Student: How does this 75-residue minibinder sit on its target, an acyl-CoA thioesterase from Roseobacteraceae?

Target: MDDVFQHTIKVLFQHCDPAGIVFYPRYFEMVNQTVEEWHEVGLGHSFAQMHLERGHGVPTVSIGAEFSAPSKMGDVLTWRLHVTKLGRTSAHLHVEAHCAEELRMTATPVLVSVDMSTGRPVPWPDAMRSRITTFLQSKQL

Starting design: MPRVRLRASDPEGRRAVENLRRAFRGRAAVDPDGELVVELEASRADVIRAFLAGESIASPFRLEIEFLRDDLPPD

Backbone model:
Amino acid sequence: MDDVFQHTIKVLFQHCDPAGIVFYPRYFEMVNQTVEEWHEVGLGHSFAQMHLERGHGVPTVSIGAEFSAPSKMGDVLTWRLHVTKLGRTSAHLHVEAHCAEELRMTATPVLVSVDMSTGRPVPWPDAMRSRITTFLQSKQL
Amino acid sequence: MPRVRLRASDPEGRRAVENLRRAFRGRAAVDPDGELVVELEASRADVIRAFLAGESIASPFRLEIEFLRDDLPPD
């Protein structure tokens, strides 16, 4: 059982400044993509299904970010995501991007499970909570 | 109206946060730990757009962003 979700994003022209270096706000877009892909591939619940069929949203309510070293056009970034804390209506995530084993970016998003019709927090659905727990690393001894 | 709080303590992070403060005419303060704290009235999408409109910031640096929800009950 793998407790880390992983995928890759190639740095494209659209991510870069004129010098071919990733412009730092583009990392936030990549983090959002990683979180969305984690839901779909890792948890089995796409945002389309959650939003359109169930009225369930998972907005980010805070994010810490550290930009450790520059990335350039053509780099293949390996994004790794795990859960550090799972509350009744919240999830704290740890997300890293590496290129050739060098750390490029770290993010610590906090998500809240909400009912989109009311905007209020709701408990994670039981099936989803069970899948989220498989990515939890805060209990390693 | 959505509100956003940004924090930065290192010089490059403070430049990034100050760029957003100016763009949204936000409020700024320095907290007791010496961190620059900025509050804006902005959506998540507006914040990203404003970062993209700003100048490049050299690594390494750190940012903390809180997307405030006035009517969110305690967990």
């Amino acid at each position: 059982m793998d407790d880390v979700f992983q995928h890759t994003i190639k740095v494209l022209f659209q991510h870069c400044d004129p010098a071919g270096i990733v412009f730092y706000p583009r990392y936030f877009e990549m983090v959002n993509q990683t979180v969305e892909e984690w839901h779909e591939v890792g948890l089995g619940h796409s945002f389309a299904q959650m939003h359109l069929e169930r009225g369930h949203g998972v907005p980010t309510v805070s994010i810490g970010a550290e930009f450790s070293a520059p990335s350039k056009m053509g780099d293949v970034l390996t994004w790794r995501l795990h859960v550090t804390k799972l509350g009744r209506t919240s999830a704290h995530l740890h997300v890293e991007a590496h290129c050739a084993e060098e750390l490029r970016m770290t993010a610590t998003p906090v998500l809240v499970s909400v009912d989109m019709s009311t905007g209020r927090p709701v408990p994670w659905p039981d099936a989803m909570r069970s899948r989220i727990t498989t990515f939890l690393q805060s209990k390693q001894l | 109206m959505p509100r956003v709080r940004l924090r930065a303590s290192d010089p490059e992070g403070r430049r990034a946060v100050e760029n957003l403060r100016r763009a949204f005419r936000g409020r700024a303060a320095v907290d007791p730990d010496g961190e620059l704290v900025v509050e804006l009235e902005a959506s998540r999408a507006d914040v990203i757009r404003a970062f993209l409109a700003g100048e490049s910031i050299a690594s390494p640096f750190r940012l903390e962003i809180e997307f405030l929800r006035d009517d969110l009950p305690p967990d």

Tutor: The binder's fourth strand pairs with a target strand, making backbone hydrogen bonds to target V61, I63, A65 and F67. Its second helix lays I48, F51 and L52 against the target patch of F23, Y24, P25, R26 and F28, and the following loop reaches target D17. All structures here, and all verdicts on whether binding rises, falls or holds, are computed rather than measured.

Student: What is the predicted impact of A58R on binding strength?

Tutor: Predicted binding strength increases. Alanine in this binder loop makes no lasting contact, whereas arginine forms a salt bridge with target D17 and packs against target I21. Its charged tip and long aliphatic stem probably suit that pairing of acid and hydrophobe. This design becomes the parent sequence, the baseline for further edits.

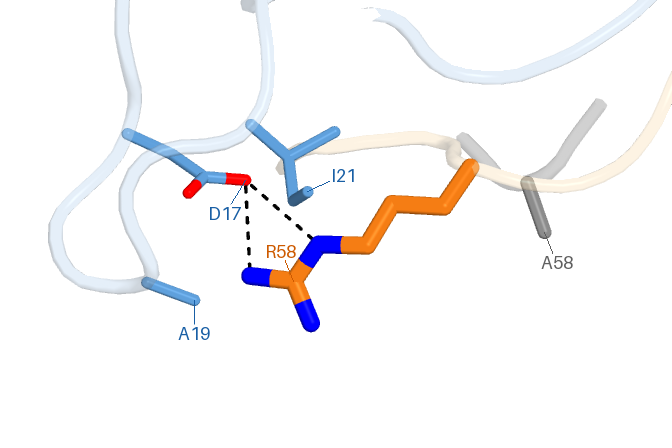
A58R beside target D17, A19 and I21, with the old side chain gray, the new one orange and target residues blue. These views use one predicted model apiece and draw its polar contacts as dashes; only those that persist from model to model count as bonds in the text.

Student: Should I expect F51L with E64D to leave binding intact, or change it?

Tutor: Expect a change for the better. In the second helix, leucine touches target Y24 and P25 as phenylalanine does. At strand position 64, either acid only grazes target I63 and G64. Binder L63 loses its packing against target F28 and F67. These contacts don't explain the gain, and neither edit can be credited alone. Both enter the parent sequence.

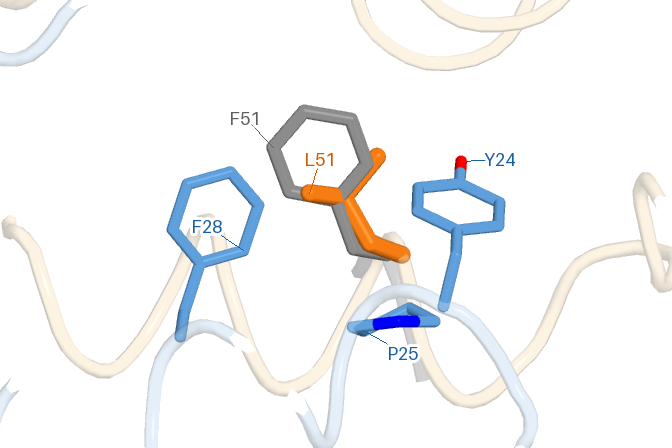
F51L near target Y24, P25 and F28.

Student: Does R62F make the binder stickier in the model?

Tutor: No, it is predicted to be far less sticky, with no reliable placement on the target. R62, on the pairing strand, makes a salt bridge to target E66. Phenylalanine cannot, and losing that charge pair may be what unsettles the complex. R62 stays.

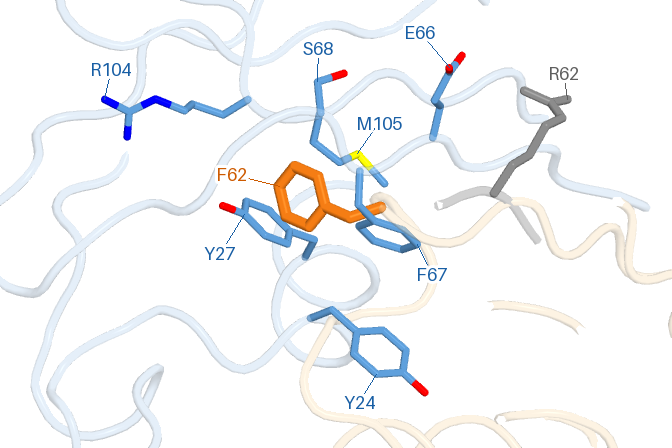
R62F overlaid on the earlier pose, near target Y24, E66, F67 and S68.

Student: Does A29V with L51F favour binding or disfavour it?

Tutor: Neither, the prediction suggests. Position 29, in the second strand, stays out of contact. The restored F51 touches target Y24 and P25 just as leucine does, and binder L63 regains target F28 and F67. Either hydrophobe seems acceptable at 51, which cautions against crediting the earlier gain to leucine. Neither edit is kept.

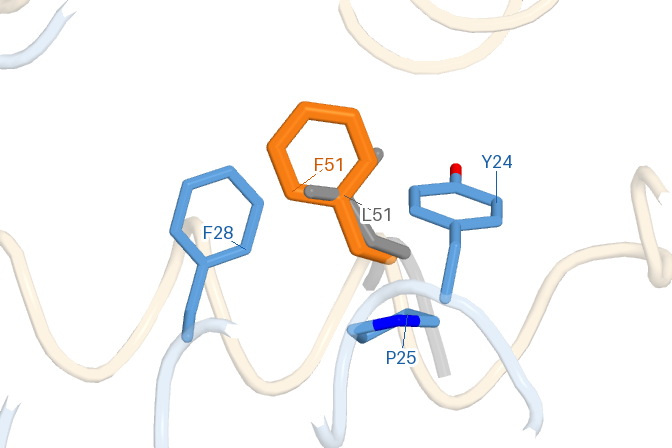
L51F near target Y24, P25 and F28.

Student: Explain what I48L with I65V does to binding.

Tutor: The pair is predicted to impair it. Helix residue I48 and strand residue I65 both rest on target F28. Leucine shifts to target E29, while the shorter valine keeps its packing and backbone bond with target I63 but no longer reaches F28. Uncovering that aromatic ring plausibly causes the loss, though the edits' shares are unknown. Both isoleucines stay.

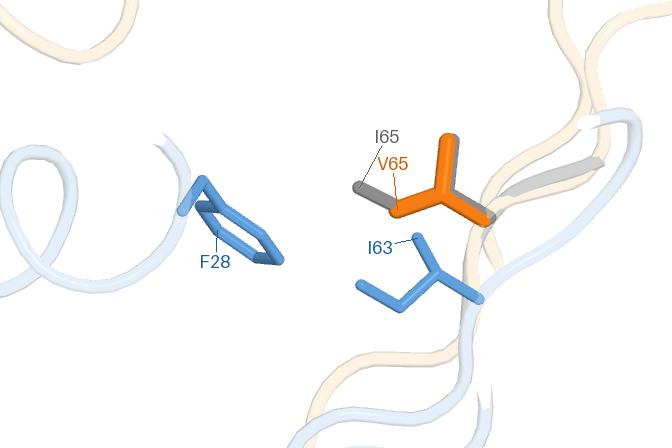
I65V beside target F28 and I63.

Student: How does R58Y affect predicted binding strength?

Tutor: It increases in the model. Tyrosine replaces the loop's salt bridge to target D17 with a hydrogen bond, and packs against both D17 and target I21. A broad ring with a polar tip apparently suits this spot better than a flexible positive side chain. Y58 joins the parent sequence.

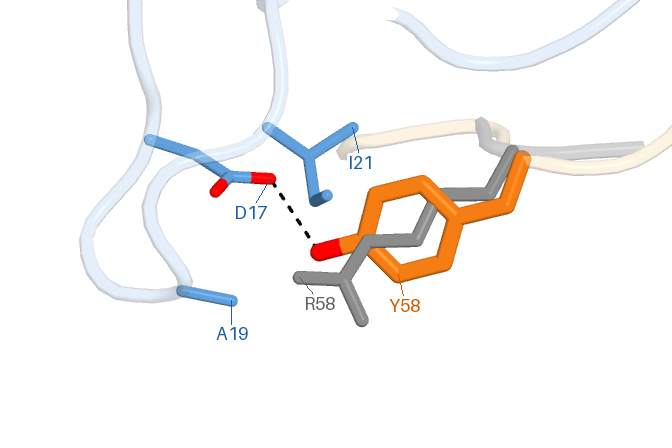
R58Y beside target D17, A19 and I21.

Student: Should I expect V30I with Y58R to preserve binding, or change it?

Tutor: Expect a change for the worse. Neither residue at 30, in the second strand, engages the target. Arginine recovers the salt bridge to target D17 and still touches I21, but lacks the ring's packing on D17. The preceding comparison makes this reversal the likely cause, although V30I is not tested alone. Both edits are dropped.

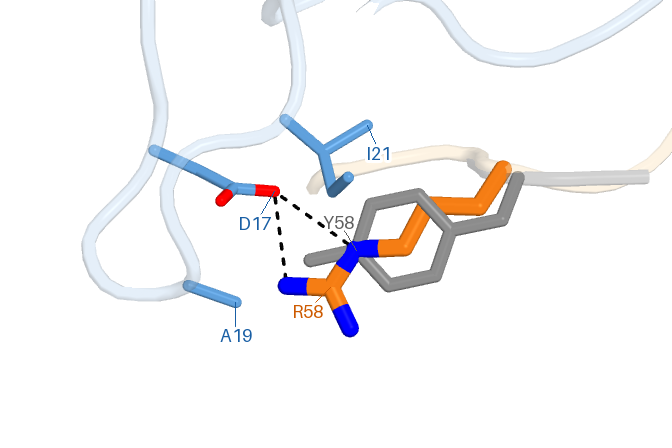
Y58R beside target D17, A19 and I21.

Student: Is the binder stickier with D70A?

Tutor: No, it is predicted to be about equally sticky. This position in the binder's tail has no stable contact with either side chain. Neighbouring R69 loses its hydrogen bond to the backbone of target G119, so that bond seems dispensable. The parent sequence keeps D70.

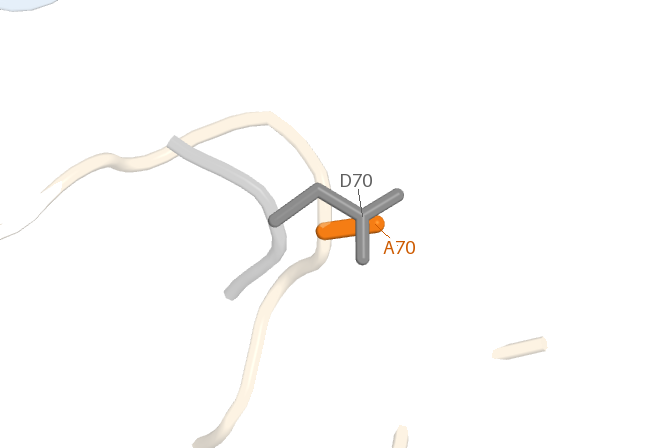
D70A, with no target residue close enough to draw.

Student: Is S59D favourable or unfavourable for binding?

Tutor: Strongly unfavourable in the prediction, which yields no trustworthy bound arrangement. S59, in the loop before the pairing strand, only brushes target F67, so lost contacts explain little. Aspartate may force a charge into cramped, largely aromatic surroundings, or distort the loop. Serine stays.

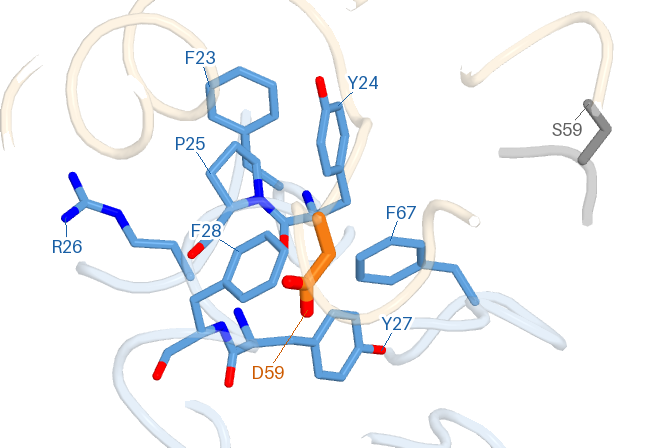
S59D overlaid on the earlier pose, near target F23, Y24, Y27 and F67.

Student: What does R44Y do to binding?

Tutor: It leaves predicted binding essentially unchanged. From the second helix, arginine hydrogen-bonds to the backbone of target T60, while tyrosine bonds to target N32 instead. One polar contact seems to substitute for another. The edit is not carried forward.

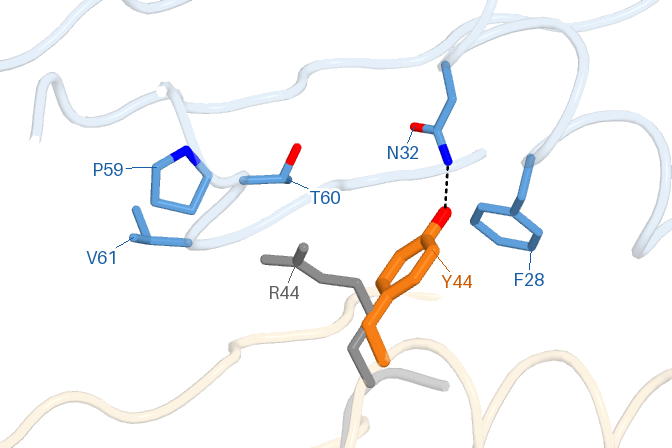
R44Y near target F28, N32 and T60.

Student: Identify the impact of V4I on modelled binding strength.

Tutor: Modelled strength is unaffected. Neither side chain at this first-strand position engages the target, so the extra carbon presumably has nothing to offer the interface. V4 remains.

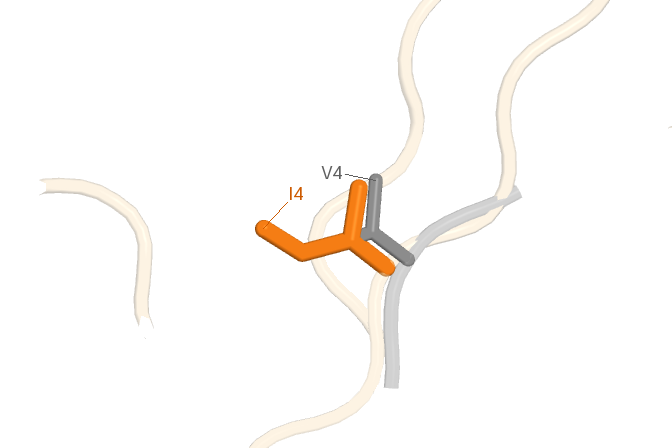
V4I, with no target residue near enough to show.

Student: Should I expect Y58A to leave binding intact, or alter it?

Tutor: Expect it to become much worse. Alanine gives up the loop's hydrogen bond to target D17 and its packing on D17 and I21. Binder S59 picks up target A69, and binder L63 picks up target F67, but these apparently cannot compensate. The predicted order at 58 is tyrosine, arginine, then alanine, and Y58 stays.

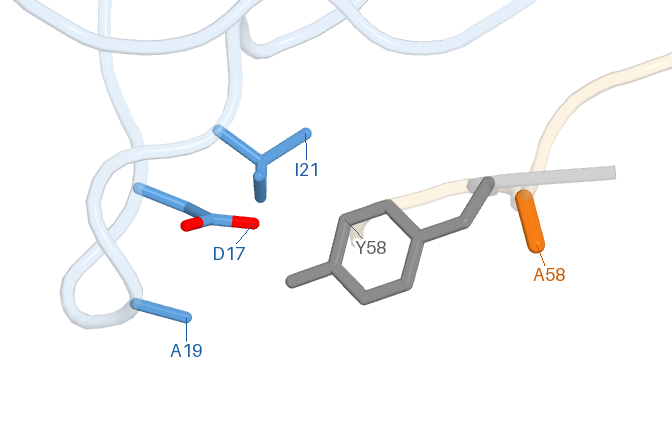
Y58A beside target D17, A19 and I21.

Student: Does S43T make the binder stickier?

Tutor: No, predicted stickiness is about equal. Serine and threonine both stay clear of the target in this loop just before the second helix, so the added methyl probably matters little. S43 is retained.

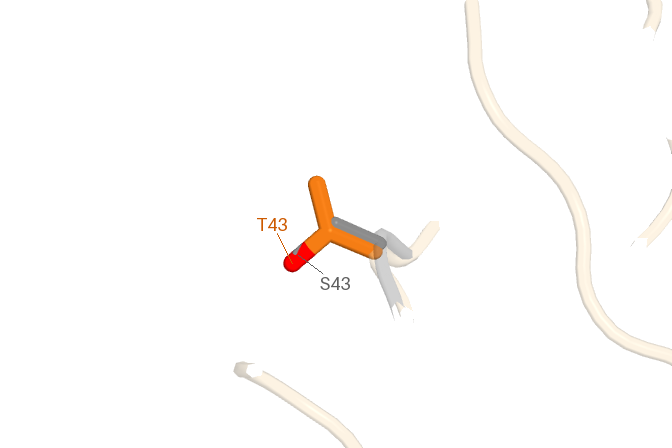
S43T, with no target residue within drawing range.

Student: Does R49E favour binding or work against it?

Tutor: Neither, going by the prediction. Although 49 lies on the helix that meets the target, neither side chain holds a contact, which may be why even a charge reversal is tolerated. The parent sequence keeps R49.

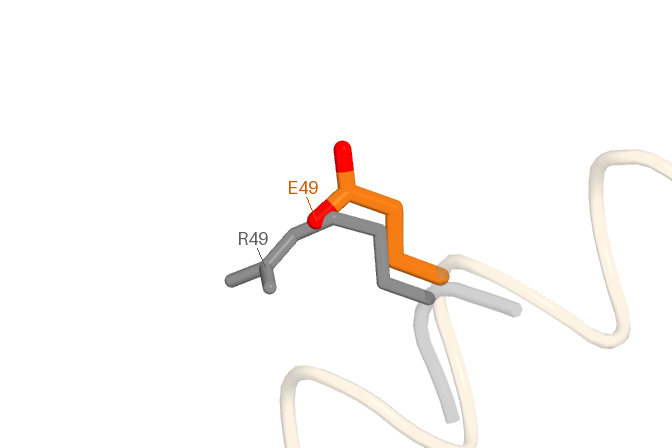
R49E, with no nearby target residue to display.

Student: Explain what D71G does to binding.

Tutor: Computed binding stays about the same. In the tail, aspartate skims target G119, R120 and P121, and glycine skims only P121. Binder R44 also gains a hydrogen bond to target N32. Such glancing tail contacts seem to contribute little, and the edit is set aside.

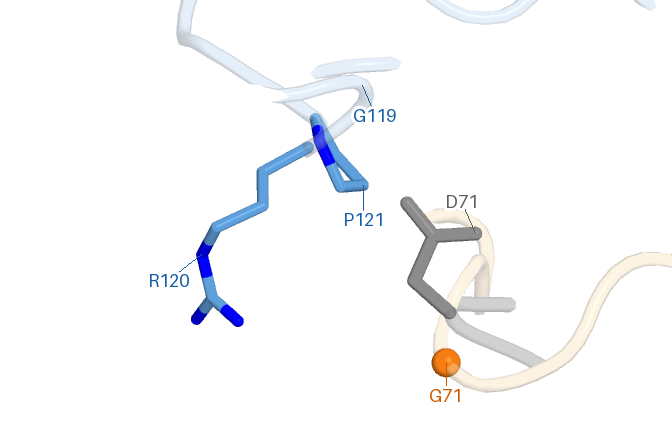
D71G near target G119, R120 and P121.

Student: What impact does L52N have on predicted binding strength?

Tutor: Predicted strength is essentially unaffected. Leucine, in the second helix, packs against target F23, P25 and R26, whereas asparagine hydrogen-bonds to R26. Binder L51 also loses target P25, and binder I65 loses target F28. The new bond may offset the lost packing, but L52 stays.

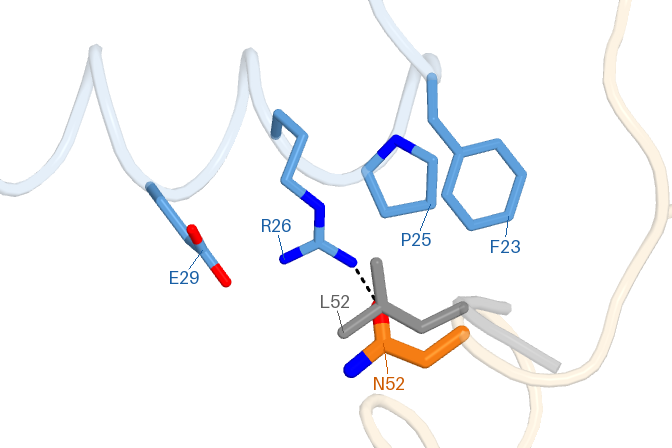
L52N near target F23, P25, R26 and E29.

Student: Should I expect F61V to leave binding intact, or change it?

Tutor: Expect a large change for the worse, with no dependable docking arrangement. Binder F61, on the pairing strand, nestles against target Y24 and F67 and shares a backbone hydrogen bond with the latter. Valine could still make backbone bonds, so the likely problem is the missing ring between those aromatics. F61 stays.

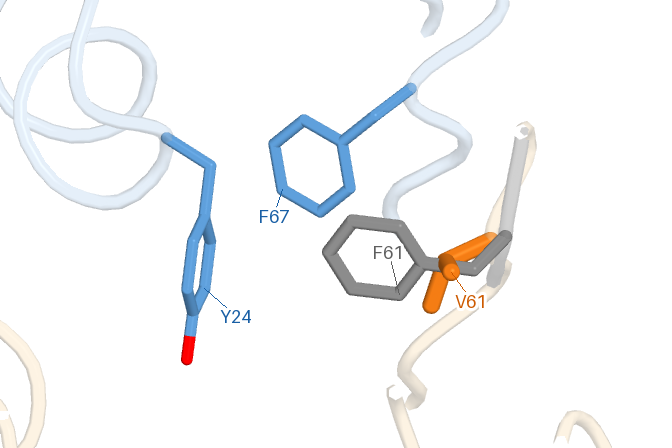
F61V overlaid near target Y24 and F67.

Student: Which design comes out best overall?

Tutor: The one carrying F51L, A58Y and E64D. Its predicted binding is far better than that of the starting design, and its interface is modelled with confidence.

Final design: MPRVRLRASDPEGRRAVENLRRAFRGRAAVDPDGELVVELEASRADVIRALLAGESIYSPFRLDIEFLRDDLPPD

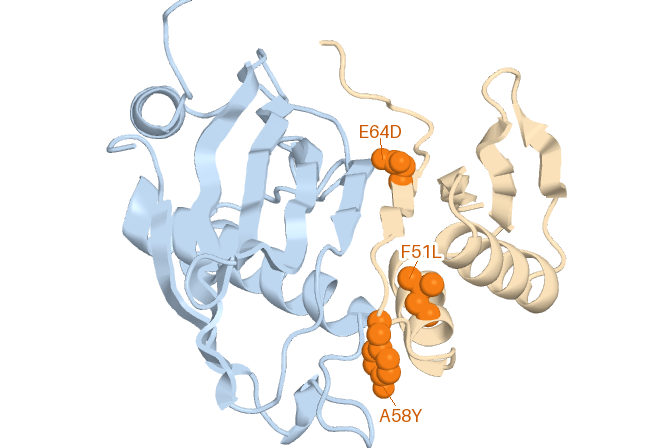
The final complex, with the target pale blue, the binder pale orange and side chains that differ from the start as orange spheres.

Student: What does this target want from a binder?

Tutor: The predictions favor a strand paired along target V61 to F67, with a large aromatic at binder 61 against target Y24 and F67, and arginine at binder 62 opposite target E66. At binder 58 they favor tyrosine, which offers both a hydrogen bond to target D17 and packing on target I21. They also favor keeping the isoleucines at binder 48 and 65 over target F28, though these are only tested together.

There is more latitude at binder 44, 51 and 52, and little apparent gain from the edits in the tail or away from the interface. The things to avoid are shrinking binder 58 or 61, replacing the charge at 62 with a hydrophobic ring, and putting aspartate at 59.